Side-chain substitutions in a minibinder against an actinomycete globin

The site on this Actinomycetes globin posed a problem of mixed chemistry. Aromatic and aliphatic side chains lay among closely spaced acids and bases, on a surface made partly of helix and partly of proline-containing loop. A binder had to cover the nonpolar groups while leaving the charges either solvated or paired. All structures and binding effects described here were computed, so each is a prediction and none is a measurement.

Target sequence: MYEAIGGEPALRELVDDFYAKVLADPLLRPVFVNFTEQHLDHVVVWLAEVFGGPARFTEQLGGHLHILQAHHDLGITEEQRARWAELMAESARVTLPADEHLQDSFNRYIRWGTEIARDVSAPGEPYPTEAGDVPRWEWP

Starting binder, 87 residues: SEADIPRDIRILNRLYALSRQIAAAGDDAEKKEELAAKMEAAIEGLKNPSVKFYKRLFLKRLRRGDEGLDDIAEDERIYLINWLKRQ

Backbone model:
Amino acid sequence: MYEAIGGEPALRELVDDFYAKVLADPLLRPVFVNFTEQHLDHVVVWLAEVFGGPARFTEQLGGHLHILQAHHDLGITEEQRARWAELMAESARVTLPADEHLQDSFNRYIRWGTEIARDVSAPGEPYPTEAGDVPRWEWP
Amino acid sequence: SEADIPRDIRILNRLYALSRQIAAAGDDAEKKEELAAKMEAAIEGLKNPSVKFYKRLFLKRLRRGDEGLDDIAEDERIYLINWLKRQ
Repeated sequence: MYEAIGGEPALRELVDDFYAKVLADPLLRPVFVNFTEQHLDHVVVWLAEVFGGPARFTEQLGGHLHILQAHHDLGITEEQRARWAELMAESARVTLPADEHLQDSFNRYIRWGTEIARDVSAPGEPYPTEAGDVPRWEWP
Repeated sequence: SEADIPRDIRILNRLYALSRQIAAAGDDAEKKEELAAKMEAAIEGLKNPSVKFYKRLFLKRLRRGDEGLDDIAEDERIYLINWLKRQ
């Protein structure tokens, strides 16, 4: 899937387009206004690994456990989750190949991944101490 | 290990079948909890830690009564089986 997306350059374009949409969105802007360029680079590296690219998040950035811990106690609401997924889908439509199967597979991952992030962020959830590997999302 | 992969795939297929039985149970809370307990026991038999983590989270959502789980259950099953085959 990573190669069909266009690799890391395509994912950088996706993330840049997405972040611009997030900063313009009144619901999401307060959550994301302080993100640095390094944070965006980490999102690109994460998505690259998820779609079958280089395992750089696992090797250099603390792996799956680190991403789960980063979402701990954020209290992500369903409105925030759905809006985030919607903006990501919009960015994918304009930056990634128009192939319907690719777009559908990407959006299914985003739904699955954002629901996990929301669940682990819930107030009262234990701080994550274990996780498996970074998910590797392939064509259904 | 190689022996663990076929076993974990069989458990994933059973978990999917159990999730469908829970959906079919309608308003029968006692039957749903009986089936959820079977899911919990099956999940604890999984050897792969990633697969176990995701299925524990799925069961928590299912017991909480979250909507849309039917759409996710098949996609998650396919994803996890394909991921196991690459191990």

The binder met the target mainly through its third and fourth helices. Each mutant was compared with the parent sequence, meaning the best design up to that point. Substitutions always refer to the binder, and residues of the globin are marked as the target's.

1. The substitution E76N shortened a helix 4 glutamate that lay against target W112 and hydrogen-bonded to it. It was predicted to be deleterious, and the parent sequence was kept. The mutant could not be placed reliably on the target. Asparagine is neutral and one methylene shorter, so it may have been unable to accept the same bond from the indole NH.

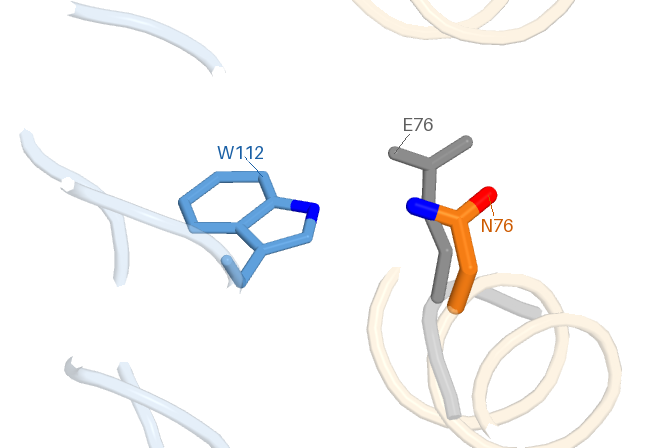
E76N beside target W112, with the old side chain in gray, the new one in orange and target residues in blue, as in every close-up. These views use one predicted model apiece and draw its polar contacts as dashes; only those that persist from model to model count as bonds in the text.

2. I72F+D75N altered helix 4, where I72 touched target R111 and E115, and D75 formed a salt bridge with target R108. The predicted effect was neutral, and neither substitution was retained. F72 lay against target W112 and E115, while N75 only grazed target R108, W112 and W137. The new aromatic contact may have offset the lost ion pair, or both changes may have mattered little.

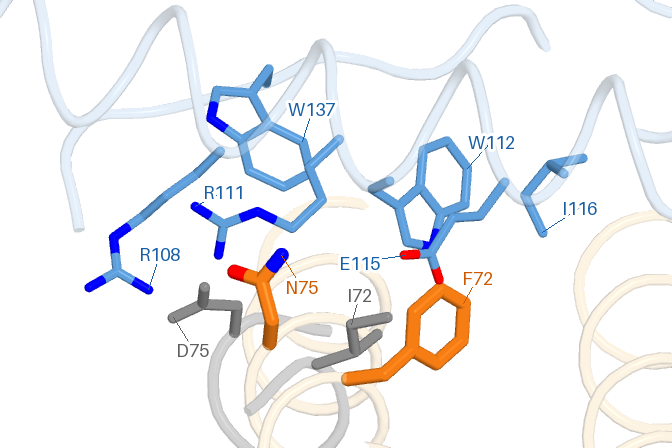
I72F+D75N with target R108, R111, W112 and E115.

3. R20K+Y54H combined a change in helix 1, where R20 had no persistent target contact, with one in helix 3. There Y54 rested on target H64, W112 and I116 and hydrogen-bonded to H64. Computed binding went down, and the parent stood. No dependable binding mode emerged. The smaller, more polar histidine was the likelier cause, since it would cover this largely nonpolar patch less well, but it was not tested alone.

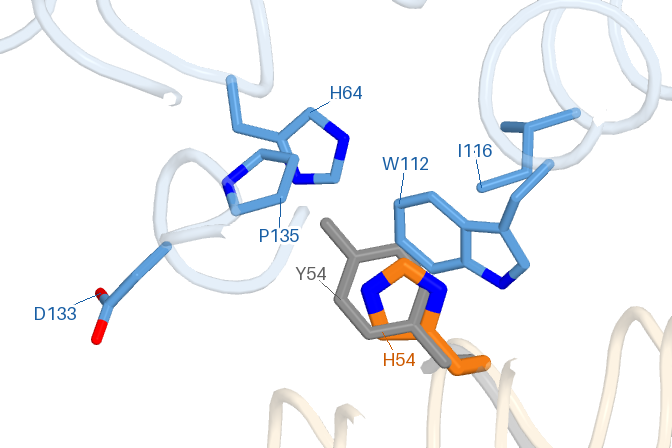
Y54H with target H64, W112 and I116.

4. I78Y+Y79M changed neighbors in helix 4. I78 made no lasting contact, whereas Y79 lay on target W112, P135, R136 and W137 and hydrogen-bonded to the R136 backbone. The pair was predicted to be beneficial and became the parent sequence. Y78 reached target E138, W139 and P140, bonding to the W139 backbone, and M79 kept the contacts with target W112, P135 and W137. Wider coverage of the target's terminal loop plausibly outweighed the loss at R136, although the two substitutions were not separated.

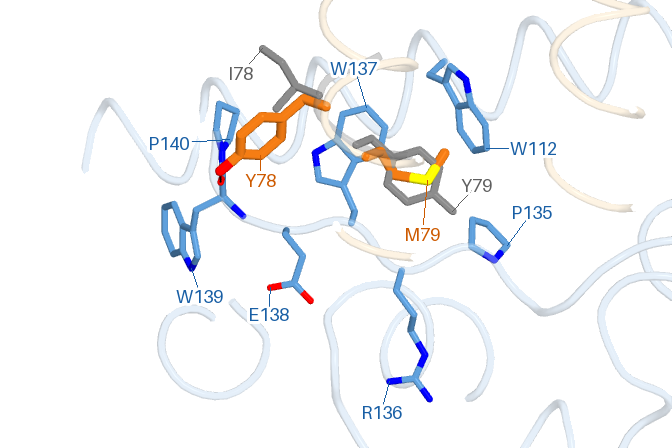
I78Y+Y79M with target W112 and the loop from P135 to P140.

5. W83F reduced a helix 4 ring that touched target D133 and R136. Computed binding was essentially unchanged, so tryptophan stayed. F83 still met target D133 but no longer R136, suggesting that the extra reach of the indole contributed little in this parent.

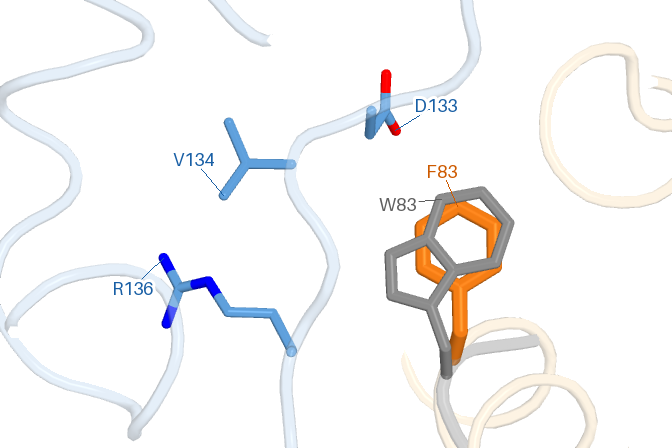
W83F with target D133, V134 and R136.

6. In R64N+E76W, the helix 3 arginine being replaced was paired with target D119, though also near the like charge of target R118, and E76 was the hydrogen-bond partner of target W112. The predicted effect was strongly negative, and the mutant was discarded. Its position on the target was uncertain. Tryptophan is bulky and cannot accept a hydrogen bond as a carboxylate does, which fitted the result for E76N, but the loss of the R64 charge may also have counted.

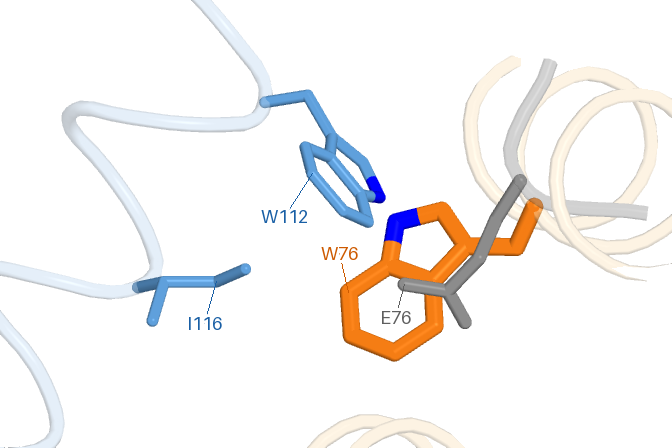
E76W with target W112 and I116.

7. I72V removed a methylene from a helix 4 residue that, in this parent, touched target R111. It was predicted to improve binding and was carried forward. V72 still touched target R111. Elsewhere, binder R61 regained close contact with target E115, while binder S50 and W83 lost contact with target G132 and R136, respectively. These small shifts did not clearly explain the gain.

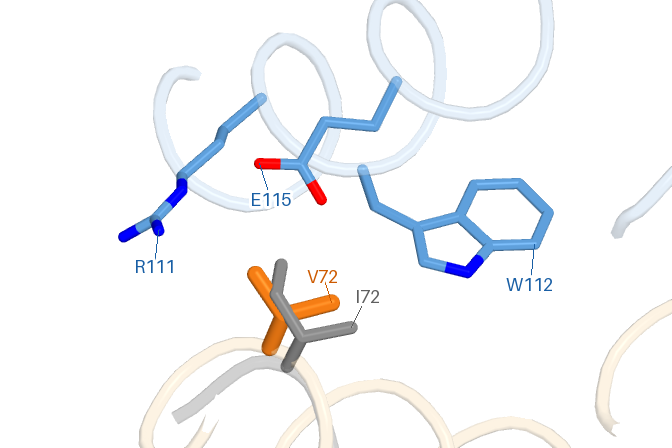
I72V with target R111, W112 and E115.

8. Y54D+K60N replaced two helix 3 residues, the tyrosine on target H64, W112 and I116 and the lysine paired with target E125. Computed binding fell sharply, and the parent was retained. No credible complex was obtained. Aspartate would put a short, charged group where a ring had covered nonpolar surface, and asparagine could not form the salt bridge, so either change could have contributed.

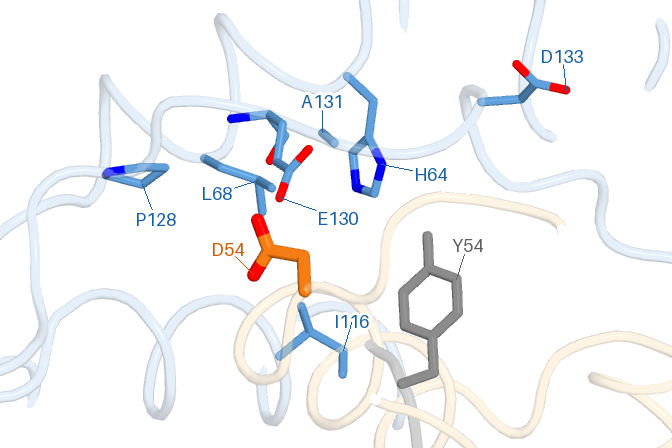
Y54D, laid onto the parent's pose, with target H64, L68, I116 and D133.

9. S50D+L69K+M79F spanned the interface. S50, in helix 3, hydrogen-bonded to the backbone of target D133; L69, in the loop before helix 4, brushed target R111 and E115; and M79 touched target W112 and W137. The combination was predicted to be strongly beneficial and became the parent sequence. D50 kept the backbone bond and touched target G132, despite the nearby charge of D133. K69 formed salt bridges with target E78 and E115, though target R81 and R118 were also close. F79 covered target W112, P135, R136 and W137, while binder Y54 lost its hydrogen bond to target H64. Turning a barely used leucine into a partner for target acids was an attractive explanation, but this mutant could not apportion the credit.

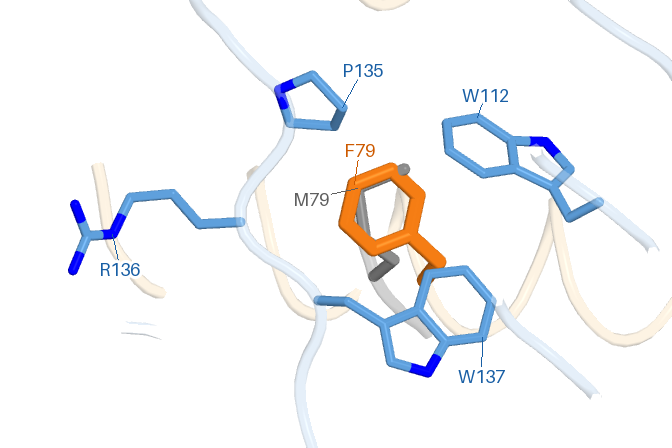
M79F with target W112, P135, R136 and W137.

10. D50E+Y54W+L57I made three conservative changes along helix 3. D50 met target G132 and D133, Y54 lay on target H64, W112 and I116, and L57 lay on target I116, D119 and V120. The set was predicted to impair binding severely and was dropped. The model gave no trustworthy placement. A longer acid, a larger ring and a shifted branch point each preserve chemical class while altering shape, so this face may have required a close steric fit.

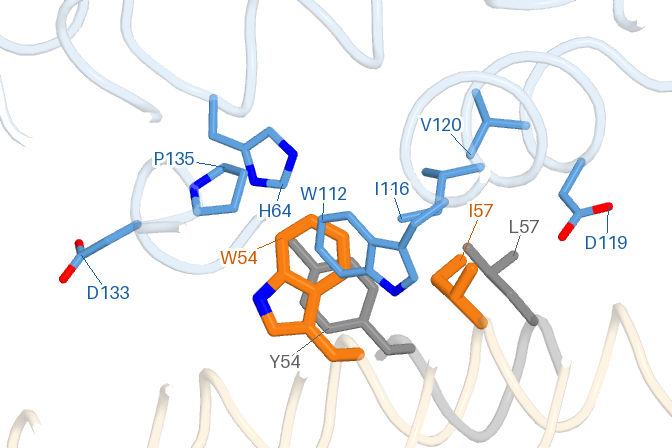
Y54W+L57I with target H64, W112, I116, D119 and V120.

11. Y54I+L57Y exchanged the aromatic and aliphatic character of two residues a helical turn apart, both touching target I116, with Y54 also on target H64 and W112 and L57 on target D119 and V120. The predicted effect was large and negative, leaving the parent in place. The bound arrangement could not be defined. Overall composition had hardly changed, which suggested that the location of the ring mattered more than total hydrophobicity.

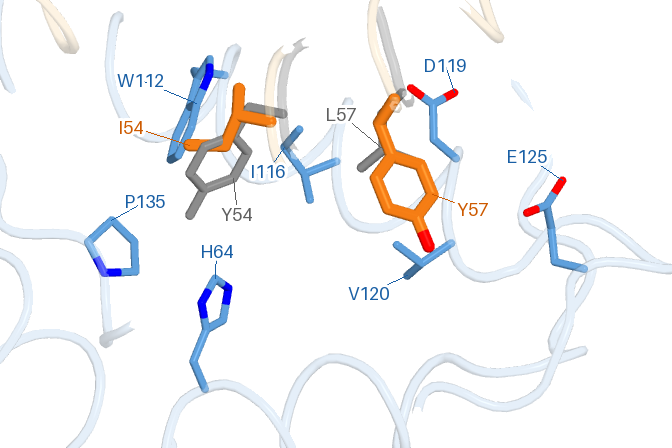
Y54I+L57Y with target H64, W112, I116, D119 and V120.

12. R61Q+W83F+R86T removed two positive charges and an indole. R61, in helix 3, bridged target E115 and D119; W83 touched target P135; and R86, in helix 4, paired with target E138 and bonded to the backbone of target R136. Computed binding went down steeply, and the mutant was set aside. Q61 still touched target D119, F83 scarcely reached target D133, and T86 made no stable contact. Binder R64 also lost its salt bridge to target D119, although binder K69 gained one. Because W83F had been neutral in an earlier parent, the missing arginines were the more probable cause.

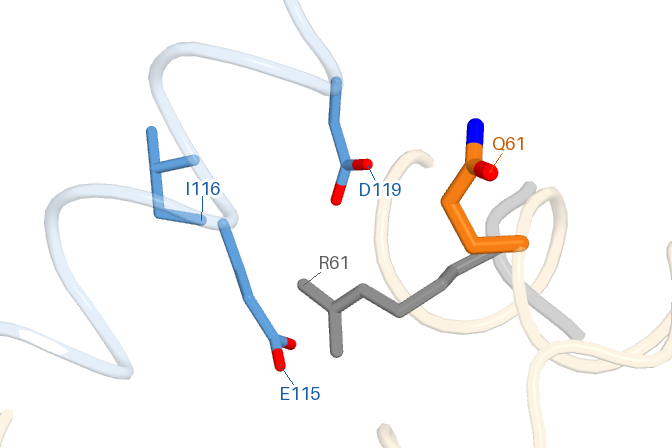
R61Q with target E115, I116 and D119.

13. Y54P placed proline in helix 3, at the residue covering target H64, W112 and I116. It was predicted to be strongly deleterious, and tyrosine was kept. No well-supported pose was found. Proline both removes the aromatic ring and lacks the backbone NH used in helical hydrogen bonding, so lost contact could not be distinguished from distortion of the helix.

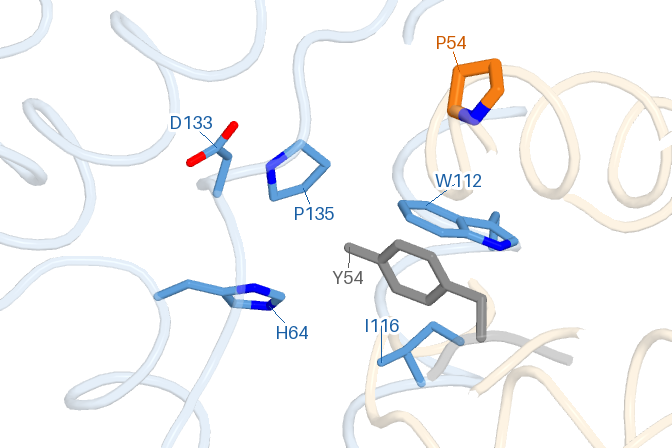
Y54P, laid onto the parent's pose, with target H64, W112 and I116.

14. K32R+D50S+Y54I changed a helix 2 lysine with no regular target contact, the aspartate beside target G132 and D133, and the tyrosine on target H64, W112 and I116. The mutant was predicted to impair binding greatly and was not adopted. R32 still made no steady contact, and S50 touched target G132 and bonded to its backbone. I54 reached only target W112, losing H64 and I116. This suggested that isoleucine could not span the patch as tyrosine did, though the return to serine may have added to the cost.

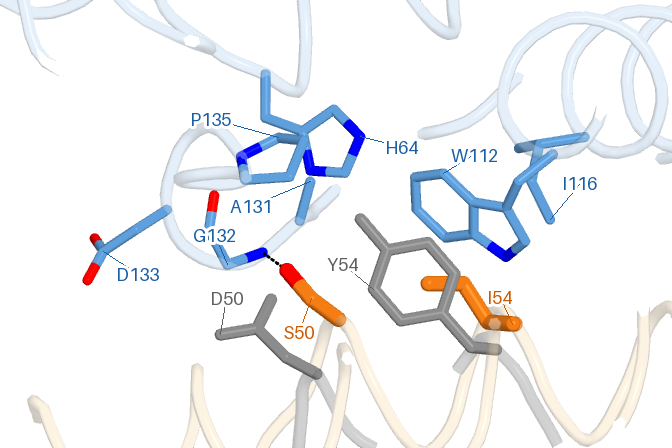
D50S+Y54I with target H64, W112, I116, G132 and D133.

15. F79M restored methionine where phenylalanine lay on target W112, P135, R136 and W137. It was predicted to be neutral, and F79 remained. M79 kept only the target's tryptophans, and binder R86 lost its bond to the backbone of target R136. A flexible nonpolar chain on W112 and W137 apparently sufficed. By inference, the gain in mutant 9 owed more to S50D, L69K or both than to M79F.

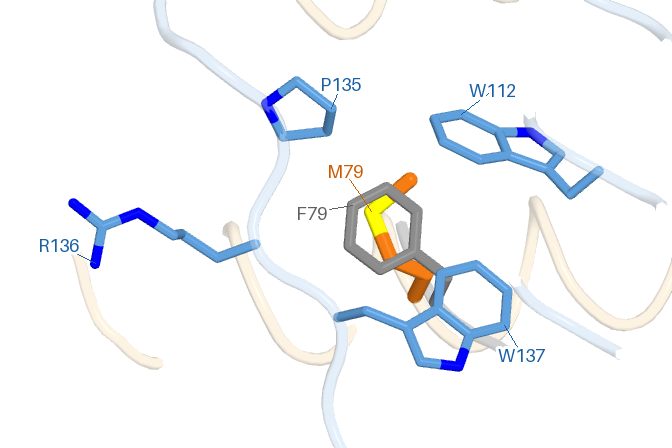
F79M with target W112, P135, R136 and W137.

16. L57Y+V72I+F79M altered the leucine on target I116, D119 and V120, the valine on target R111, W112 and E115, and the phenylalanine on target W112 and the P135 to W137 segment. Computed binding went down, and the parent was unchanged. Y57 left target I116 and hydrogen-bonded to target E125, I72 kept the contacts of valine, and M79 again held only the tryptophans. The salt bridge from binder D66 to target R118 also disappeared. Since F79M alone had been neutral, suspicion fell on L57Y and on the reversal of the favorable I72V.

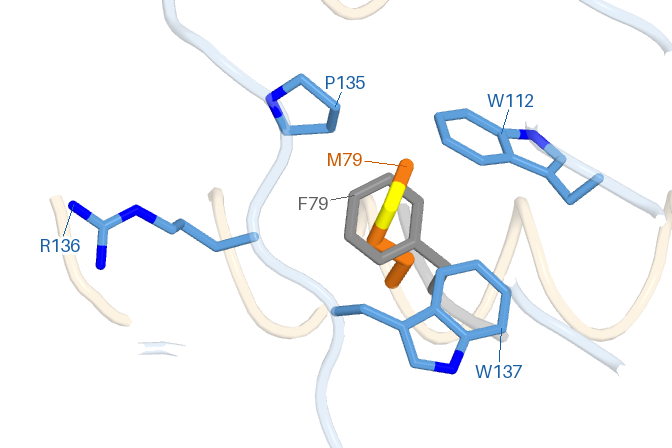
F79M, one of this mutant's three substitutions, with target W112, P135, R136 and W137.

17. R64L+E76S+Y78T replaced the arginine paired with target D119, the glutamate bonded to target W112 and the tyrosine resting on target P140. The predicted effect was strongly negative, and none of the changes was kept. The mutant had no convincing docked position. Serine was probably too short to reach the indole, in keeping with the other replacements of E76, but a salt bridge and a ring had been removed at the same time.

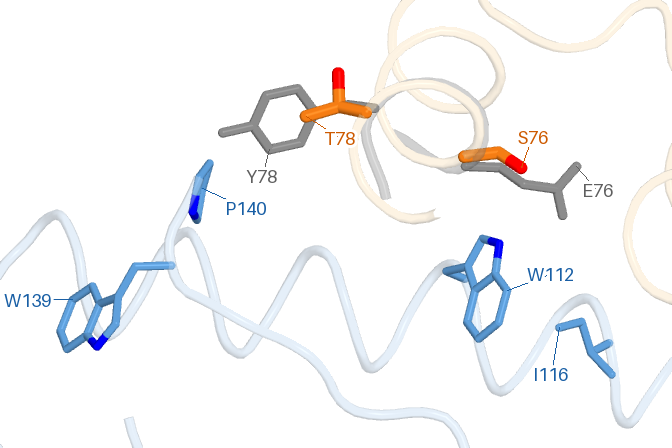
E76S+Y78T with target W112, I116, W139 and P140.

18. L57Y was made alone, at the helix 3 leucine touching target I116, D119 and V120. It was predicted to be strongly deleterious, so leucine stayed. Y57 kept target D119 and V120 and hydrogen-bonded to target E125, but again lost I116, while binder V72 lost contact with target R111. An exposed hydrogen bond was apparently poor compensation for the fit of leucine against I116. The contacts did not explain why the penalty was milder in mutant 16.

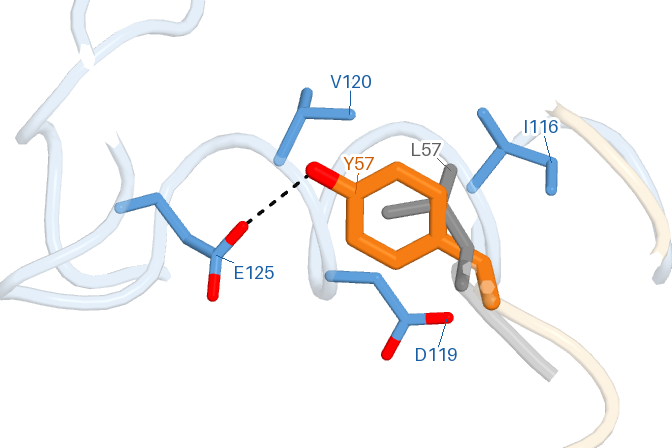
L57Y with target I116, D119, V120 and E125.

The best design was mutant 9, which differed from the start by S50D+L69K+I72V+I78Y+Y79F. It was predicted to bind far better than the starting binder, and its interface was modeled with confidence.

Final sequence: SEADIPRDIRILNRLYALSRQIAAAGDDAEKKEELAAKMEAAIEGLKNPDVKFYKRLFLKRLRRGDEGKDDVAEDERYFLINWLKRQ

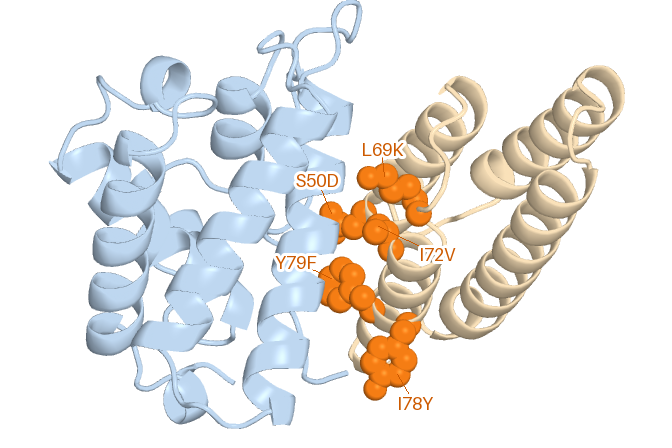
The final complex, with the target in pale blue, the binder in pale orange and the side chains that differ from the start as orange spheres.

The predictions favored a closely fitted core around target W112 and I116. This meant tyrosine at binder position 54, leucine at 57 and glutamate at 76, the last to accept a hydrogen bond from the indole. Every mutant that altered one of these positions was predicted to bind less well, although only E76N, Y54P and L57Y were tested singly. At position 72, valine was preferred to isoleucine. The target's terminal loop appeared more tolerant, accepting phenylalanine or methionine at binder position 79 and, in an earlier parent, tryptophan or phenylalanine at 83. Tyrosine at 78 and aspartate at 50 entered with favorable combinations, but their separate contributions were unresolved.

Around this core, the predictions favored complementary charges. Binder K60, R61, R64, K69 and R86 faced the target's acids E78, E115, D119, E125 and E138, while binder D66 and D75 faced the target's arginines, with the charge at 75 seemingly dispensable when paired with I72F. The changes to avoid, by these predictions, were proline or loss of the tyrosine at 54, tyrosine at 57, replacement of the glutamate at 76, and combinations that stripped positive charge from beside the target's acids.